Client: The target is an SHSP domain-containing protein from Pentapetalae.

Target sequence: MVGQDHVHNPKMKPPIVLTGTAKEGSTGPPIGLIDIGISQSAYLFRVALPGIRNNQSNLKCEIQRDGRVHIEGVVPNVQGLLKSSSTIYQMKFQQRNPPGPFTISFNLPGPVDPRLFSPNFRSDGILEVVVMRPKTQDTNNSSR

Starting binder: EKYRMVFNVNEFLKLKAKGREEYEKYMEEYFEEYDDLDPEQKSEFYEIFMSNMDEAEKEAKEQ

Backbone model:
Amino acid sequence: MVGQDHVHNPKMKPPIVLTGTAKEGSTGPPIGLIDIGISQSAYLFRVALPGIRNNQSNLKCEIQRDGRVHIEGVVPNVQGLLKSSSTIYQMKFQQRNPPGPFTISFNLPGPVDPRLFSPNFRSDGILEVVVMRPKTQDTNNSSR
Amino acid sequence: EKYRMVFNVNEFLKLKAKGREEYEKYMEEYFEEYDDLDPEQKSEFYEIFMSNMDEAEKEAKEQ
């Protein structure tokens, strides 16, 4: 029987089906997307850190008085092979962020007091930080 | 003041579960002038530190 059996395993078409943002080649927020909010007294910033777990997260954050923020960490090593229950799987489709070190740097809209802040690592993988703006003391600038 | 704050996120977050004494001990060691703050200021610092909660956790607790 020649070529007539060119019907291989495509009978069921169980392809990887992408919907939503995944159809555009994106599977959700990448590491490092940020949001910045402002109030009278504080800035709020959020940093997307999907897949970063607190037991493996070696996150270091630096906040400078002029509003600069620097975050660094490491995405755990992912090698394209997965061992599970003595079986090794080849990853056929893999959209996770690249493994290795990463850095995220940005500026808040203005200065802050870097000693007055409250971080929260949300269960959805977002690091959220509130940092206070400097007090607007009427500036005893009358002092020269 | 040219202060900068550098912290390990995981370690600092653990302070939220350890209570005010551990938070103040950390701040006394890291922020040299912390002991010069009056009690009201120290309370405000801690209240700010504890004010940021996971909103999903808040909603689940409430309803």

Consultant: All the structures and outcomes here come from computation, with no laboratory measurement behind them.

Client: Phe45, in the binder's third helix, rests against target Leu116. What is the verdict on F45N?

Consultant: Strongly detrimental, as predicted against the starting design, which remains our template. The mutant has no reliable placement on the target. Perhaps this design depends on the ring's contact with Leu116, and a small amide alone cannot make up for it.

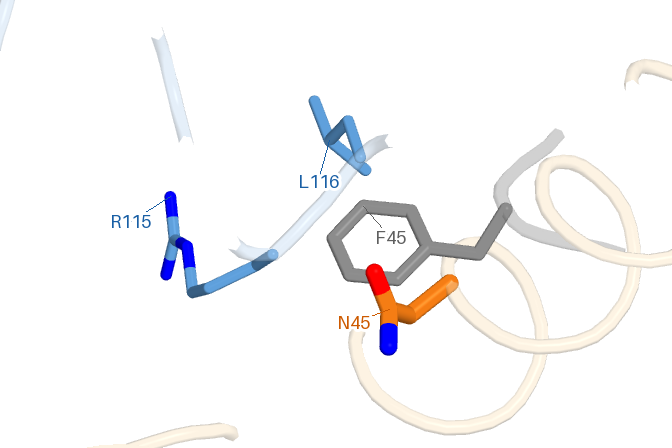
F45N beside target Arg115 and Leu116, with the old side chain gray, the new one orange and target residues blue. The close-ups each come from a single predicted structure, whose polar contacts are dashed; the discussion ignores those that don't recur across predictions.

Client: Phe12, in the binder's first helix, lies against target Phe117 and Pro119. True or false: F12Y is predicted to bind less tightly than the template.

Consultant: True, by a wide margin, and no dependable complex emerges. Tyrosine adds only a hydroxyl, which probably finds neither room nor a partner on this nonpolar patch.

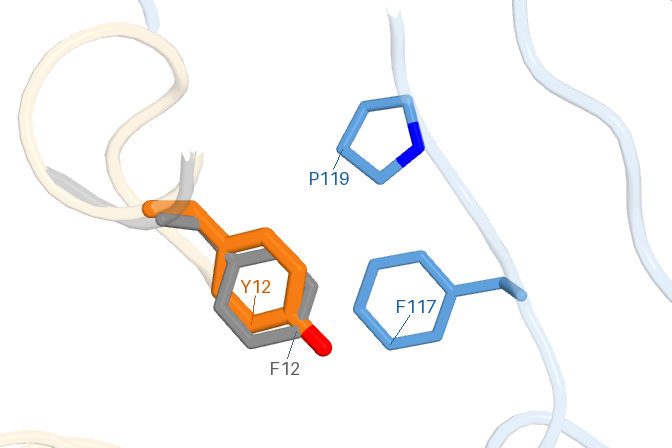
F12Y with target Phe117 and Pro119.

Client: Binder Leu13 sits next to Phe12 and touches target Pro119, Asn120 and Phe121. Does F12Y/L13F outperform the template?

Consultant: No, it is predicted to underperform badly, again with an uncertain binding position. F12Y does that alone, so we learn only that L13F fails to rescue it.

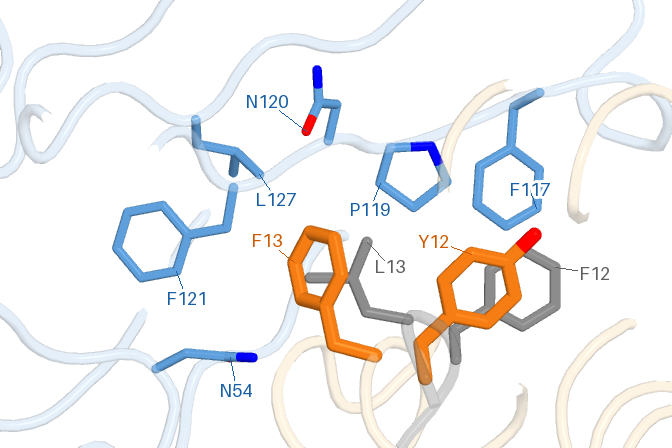
F12Y/L13F amid target Asn54, Phe117, Pro119, Asn120, Phe121 and Leu127.

Client: Binder Phe45 meets target Leu116, while binder Ile48 touches target Met132 and hydrogen-bonds through its backbone to Ser118. Comment on whether F45W/I48L favours or disfavours binding.

Consultant: It heavily disfavours modelled binding, leaving no trustworthy complex. A larger ring and a differently branched neighbour may fit poorly together, but their effects cannot be separated.

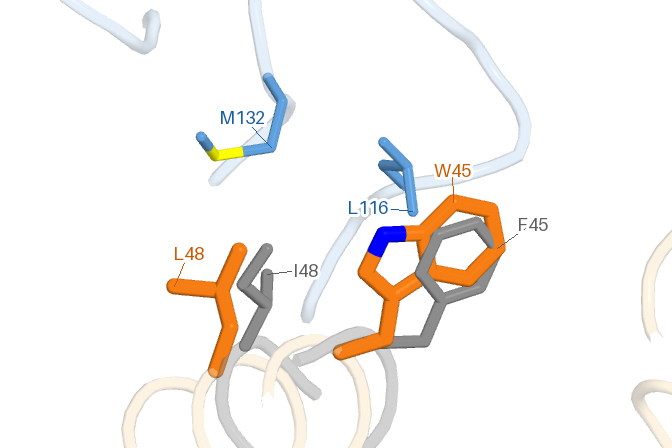
F45W/I48L laid onto the template's pose, with target Leu116 and Met132.

Client: Neither Tyr34, in a binder loop, nor Gln41, in its third helix, keeps a lasting contact with the target. What happens to binding in Y34F/Q41R?

Consultant: It likely goes up, and this mutant becomes the template. Phe34 still has no consistent contact, and Arg41 lies near target Arg115, a like charge. Elsewhere, binder Phe7 gains target Ile63 and binder Asn10 gains target Asn55, while binder Phe12 loses target Pro119. The substituted residues' contacts do not explain the gain, and neither can be credited alone.

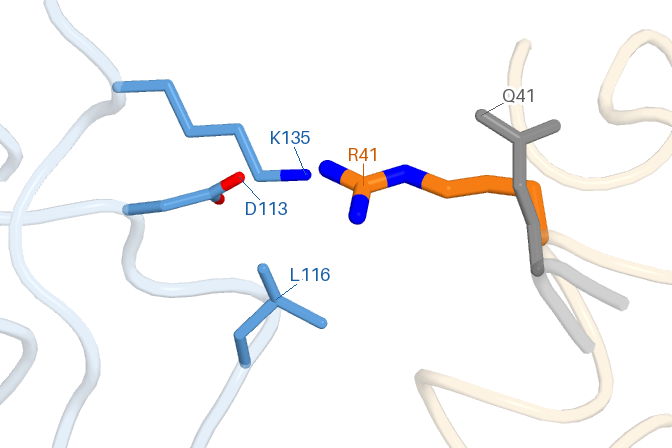
Q41R with target Asp113, Leu116 and Lys135.

Client: Asn52, in the binder's third helix, lies against target Ser118 and hydrogen-bonds with it and with the backbone of Glu128. Your verdict on N52F?

Consultant: Neutral in the prediction, so the template stays. Phe52 gives up those hydrogen bonds and settles against target Ser118, Asn120 and Val130. The added packing plausibly offsets the polar contacts lost.

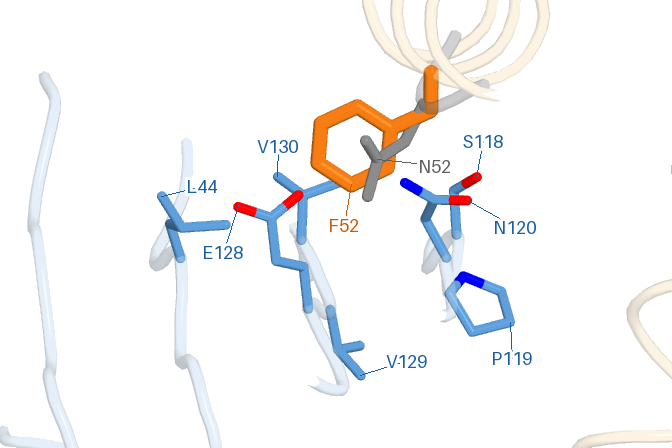
N52F among target Leu44, Ser118, Pro119, Asn120, Glu128, Val129 and Val130.

Client: Binder Lys16 hydrogen-bonds to target Ser118 and the Pro119 backbone, while binder Asp54 grazes target Asn120 and Phe121. True or false: K16F/D54E binds less tightly than the template.

Consultant: False; predicted binding is roughly equal, and we keep the template. Phe16 just brushes target Ser118, and Glu54 has no persistent partner. The lysine's hydrogen bonds seem dispensable, though binder Phe12 regaining target Pro119 may help compensate.

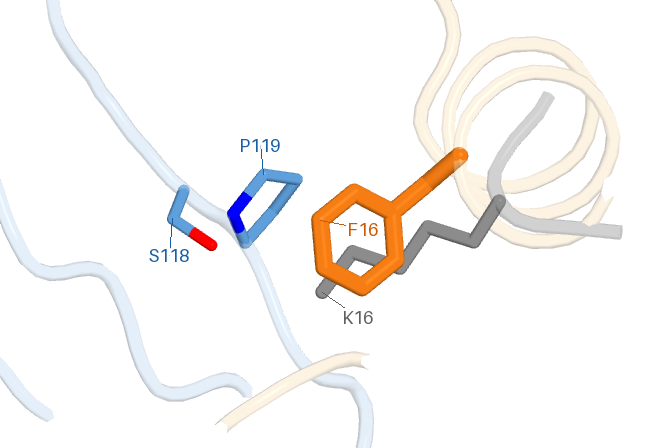
K16F beside target Ser118 and Pro119.

Client: In this template, binder Phe12 rests on target Phe117. Does F12W outperform it?

Consultant: No, it is expected to fall far short, with no settled position on the target. Both tyrosine and tryptophan enlarge the side chain and add a polar group, suggesting a snug site suited to phenylalanine.

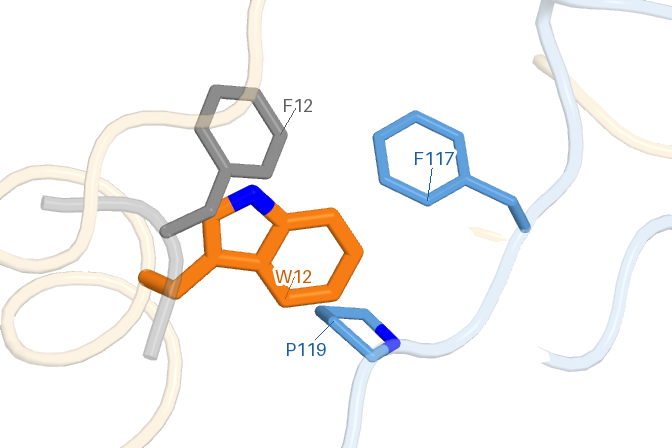
F12W with target Phe117 and Pro119.

Client: Binder Val9 makes a backbone hydrogen bond with target Leu59 and nestles against Leu59 and Leu127. Binder Phe45 now touches target Arg115 and Leu116. Does V9N/F45M favour or disfavour binding?

Consultant: The prediction strongly disfavours it and gives no convincing complex. Putting an amide between leucines is a plausible cost, although the methionine could also contribute.

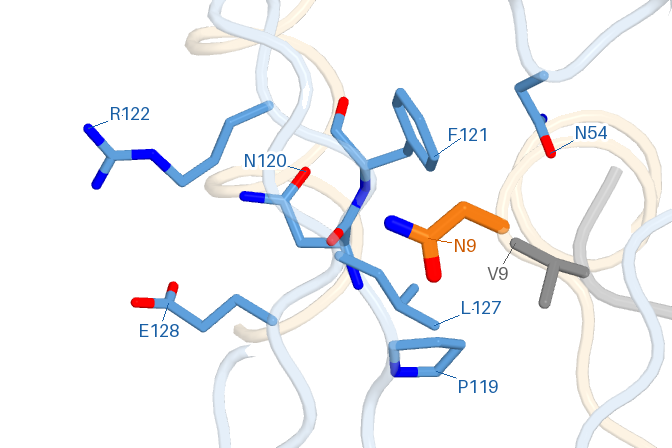
V9N laid onto the template's pose, with target Asn54, Pro119, Asn120, Phe121, Arg122, Leu127 and Glu128.

Client: Met5, on the binder's strand, pairs its backbone with target Ile63 and contacts Pro114 and Phe117. Binder Arg41 sits near target Arg115. What happens with M5F/R41M?

Consultant: Binding likely drops sharply, and the binder's placement becomes unreliable. Removing a like charge might be expected to help, so a rigid ring replacing the flexible Met5 is a reasonable suspect. Neither substitution is tested alone.

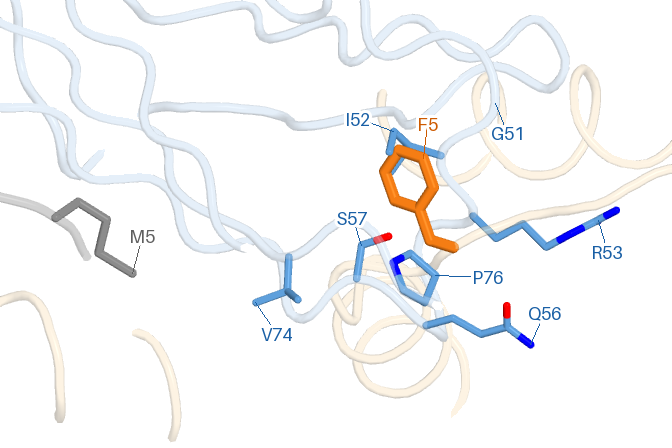
M5F laid onto the template's pose, with target Gly51, Ile52, Arg53, Gln56, Ser57, Val74 and Pro76.

Client: Tyr3, just before the binder's strand, shares a backbone hydrogen bond with target Arg65 and leans on Arg65 and Pro114. The verdict on Y3F?

Consultant: Very detrimental in the model, which finds no secure arrangement for the pair. Only a hydroxyl is removed, and the hydrogen bond to Arg65 does not use it, so the contacts leave this loss unexplained.

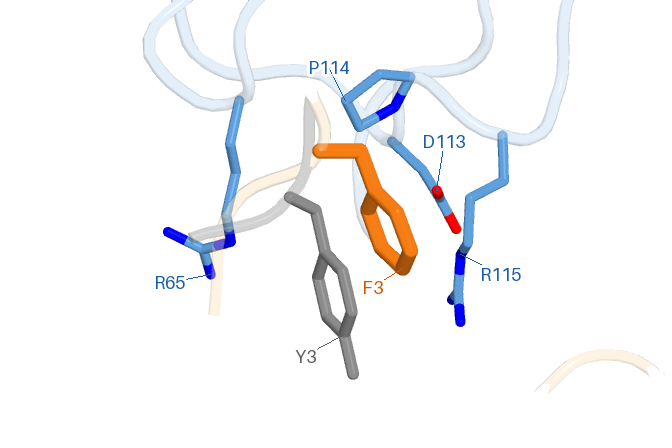
Y3F laid onto the template's pose, with target Arg65, Asp113, Pro114 and Arg115.

Client: Asn8, ending the binder's strand, hydrogen-bonds to target Asn58. True or false: N8P binds less tightly than the template.

Consultant: False; computed binding is about level, and the template stands. Pro8 loses that bond and only skims target Leu59 and Lys60. Proline may be tolerated because binder residues 7 and 9 supply the backbone pairing here.

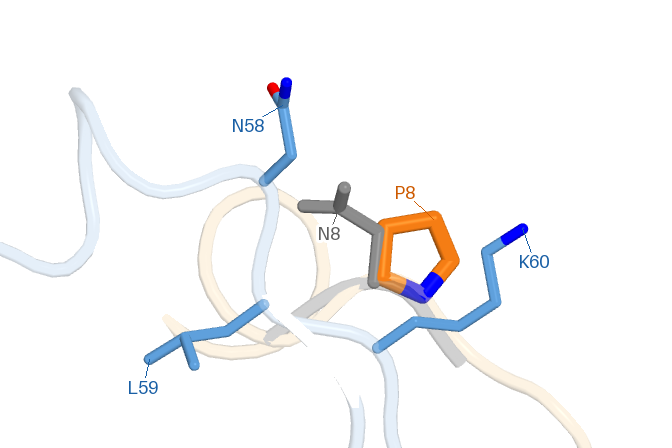
N8P near target Asn58, Leu59 and Lys60.

Client: Lys2, at the binder's N-terminal end, has no regular contact with the target. Does K2V outperform the template?

Consultant: Yes, it is predicted to, and it becomes the new template. Val2 packs against target Arg115, although binder Ile48 loses its backbone bond to target Ser118. A small nonpolar side chain can probably lie along the arginine, where a lysine would meet a like charge.

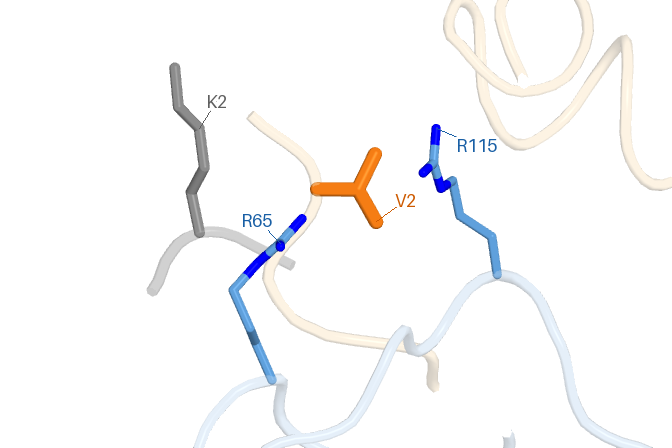
K2V with target Arg65 and Arg115, the old binder laid onto the new pose.

Client: Binder Lys16 hydrogen-bonds to target Ser118 and Pro119. Binder Glu44 hydrogen-bonds to target Ser41 and touches Met132. Comment on how K16P/E44D affects binding.

Consultant: It greatly disfavours predicted binding. Pro16 holds no contact, and the shorter Asp44 loses target Ser41 and scarcely reaches Met132. Since K16F/D54E also forfeits the lysine's bonds without harm, likelier causes are proline distorting the first helix, the shortened acid, or both.

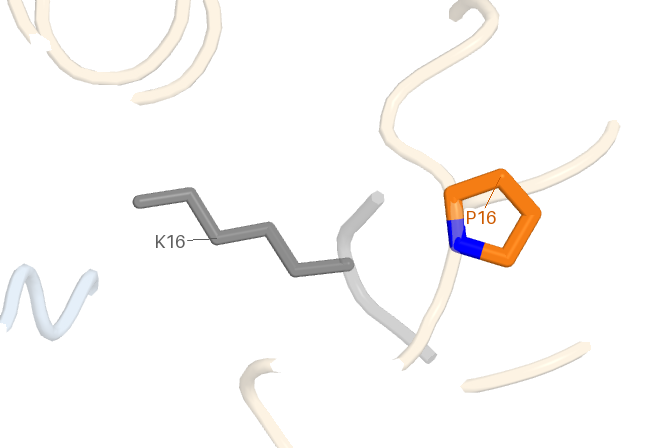
K16P with the old binder laid onto the new pose and no target residue close enough to draw.

Client: Binder Glu1 lightly touches target Arg65, and binder Leu13 covers target Pro119, Asn120 and Phe121. What becomes of binding in E1K/L13K?

Consultant: It likely falls steeply, with no credible complex to inspect. Lys1 might repel target Arg65, and Lys13 could bring a charge onto a largely nonpolar surface. Either or both may be responsible.

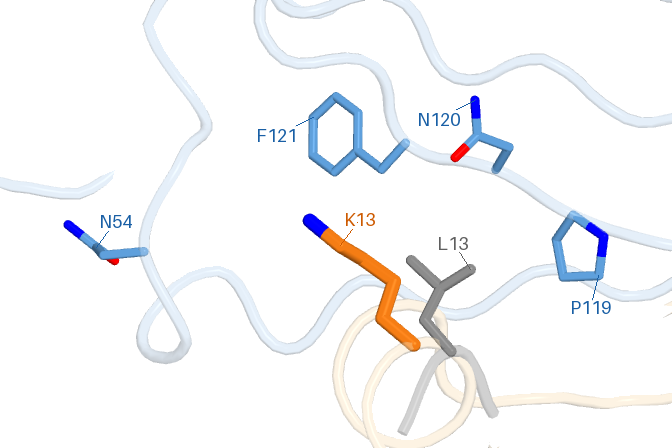
L13K with target Asn54, Pro119, Asn120 and Phe121.

Client: Binder Leu13 has those same contacts, and binder Phe45 now lies against target Leu116, Phe117 and Met132. What is the verdict on L13Q/F45N?

Consultant: Strongly beneficial in the prediction, making this the template. Gln13 stays against target Phe121 and hydrogen-bonds to its backbone. Asn45 keeps the ring's packing partners and adds hydrogen bonds to target Ser118 and the Phe117 backbone. Neutral amides seem able to satisfy the exposed edge of this target strand while still packing against it. Yet F45N alone fares very poorly in the starting design, so its value apparently depends on Gln13, the substitutions already adopted, or both.

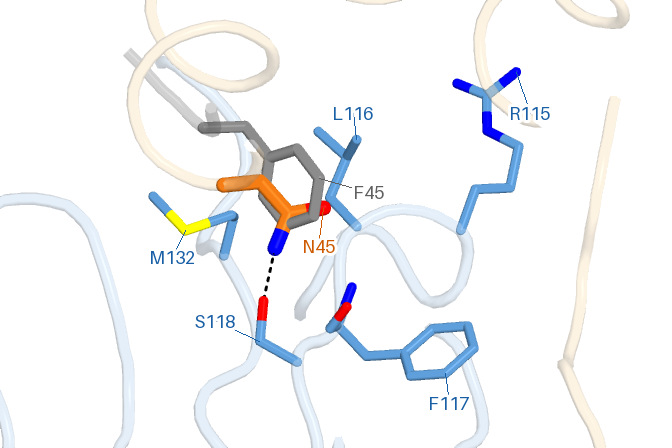
F45N with target Arg115, Leu116, Phe117, Ser118 and Met132.

Client: Binder Val6 touches target Glu62, and binder Asn10 hydrogen-bonds to the backbone of target Ser57 and Leu59. True or false: V6T/N10G binds less tightly than the template.

Consultant: False; the two are modelled as roughly equal, so nothing is carried forward. Thr6 only grazes target Cys61 and Glu62, and Gly10 brushes Asn55 and Leu59. Binder Phe7 gains target Val129. The replaced side chains appear secondary to the backbone pairing beside them.

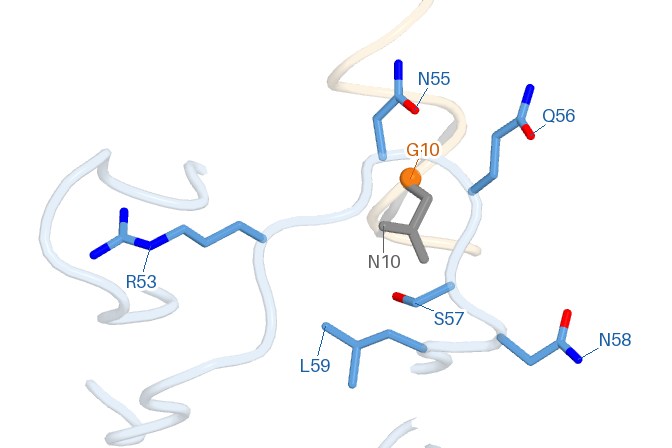
N10G beside target Arg53, Asn55, Gln56, Ser57, Asn58 and Leu59.

Client: In the binder's third helix, Ile48 contacts target Ser118 and Val130, and Glu55 hydrogen-bonds to target Asn120. Does I48L/E55L outperform the template?

Consultant: No, it is predicted to underperform. Leu48 keeps Val130 and trades packing on Ser118 for a backbone hydrogen bond, while Leu55 hardly reaches Asn120. Binder Glu40 also loses its salt bridge with target Lys135. The lost Glu55 bond or a slightly reseated helix could account for the decline.

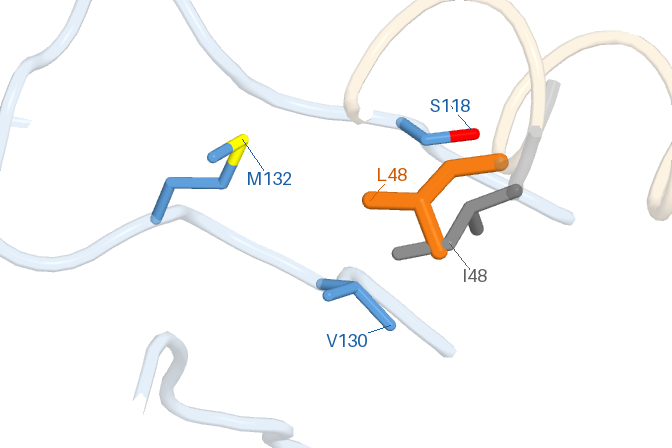
I48L with target Ser118, Val130 and Met132.

Client: Binder Tyr3 pairs its backbone with target Arg65, and binder Phe49 spans target Phe117, Ser118 and Pro119. Does Y3D/F49M favour or disfavour binding?

Consultant: It disfavours computed binding by a large margin. Asp3 keeps the backbone bond, but Met49 touches only Ser118, and binder Tyr30 loses its hydrogen bond to target Arg115. Reduced cover over Phe117 and Pro119 is a plausible cause, though Y3F shows that position 3 is sensitive too.

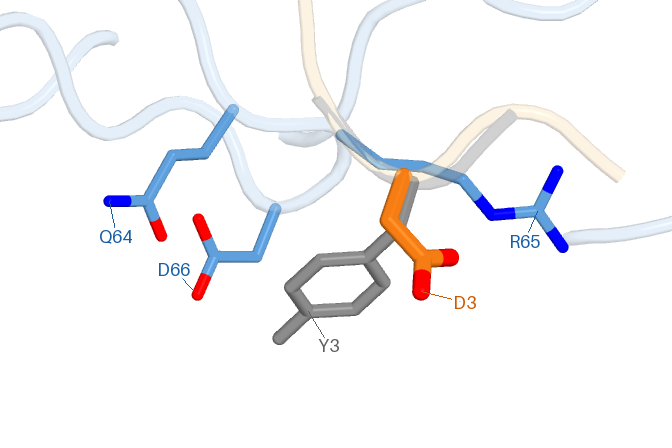
Y3D with target Gln64, Arg65 and Asp66.

Client: Which design comes out best overall?

Consultant: The one carrying K2V/L13Q/Y34F/Q41R/F45N. It has a confidently modelled interface and is predicted to bind far better than the starting design.

Final binder: EVYRMVFNVNEFQKLKAKGREEYEKYMEEYFEEFDDLDPERKSENYEIFMSNMDEAEKEAKEQ

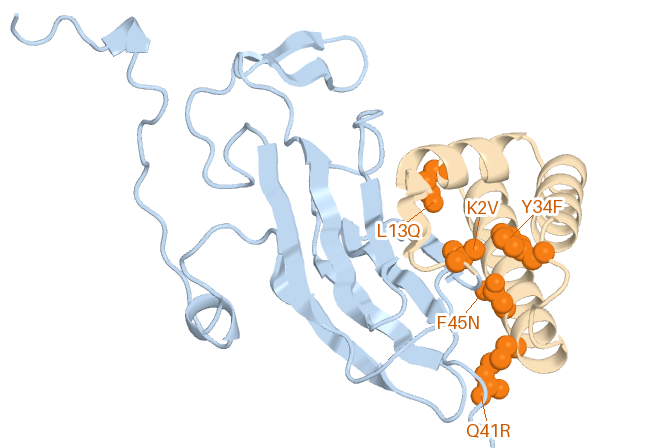
The whole final complex, with the target pale blue, the binder pale orange and the side chains that differ from the start as orange spheres.

Client: What does this target want from a binder?

Consultant: The predictions favour backbone pairing from binder residues 3, 5, 7 and 9 to target Arg65, Ile63, Cys61 and Leu59. Alongside it, binder Met5, Phe7, Val9, Phe12 and Phe49 cover a nonpolar surface that includes target Phe117, Pro119 and Leu127. Position 12 is best left as phenylalanine and position 3 as tyrosine.

They also favour a small nonpolar residue at binder position 2, against target Arg115, and neutral amides at 13 and 45, bonding to the target's Phe117–Phe121 stretch. Those amides are supported only as a pair in the improved background. There, binder Glu40, Arg41 and Glu44 add polar contacts with target Lys135, Arg133 and Ser41, respectively. Binder positions 6, 8, 10, 52 and 54 look more forgiving.

The predictions argue against tyrosine or tryptophan at binder position 12. More tentatively, because the evidence comes from paired substitutions, they discourage a ring at 5, an amide at 9, lysine at 1 or 13, proline at 16, a shorter acid at 44, leucine at 48 or 55, and giving up the ring at 49.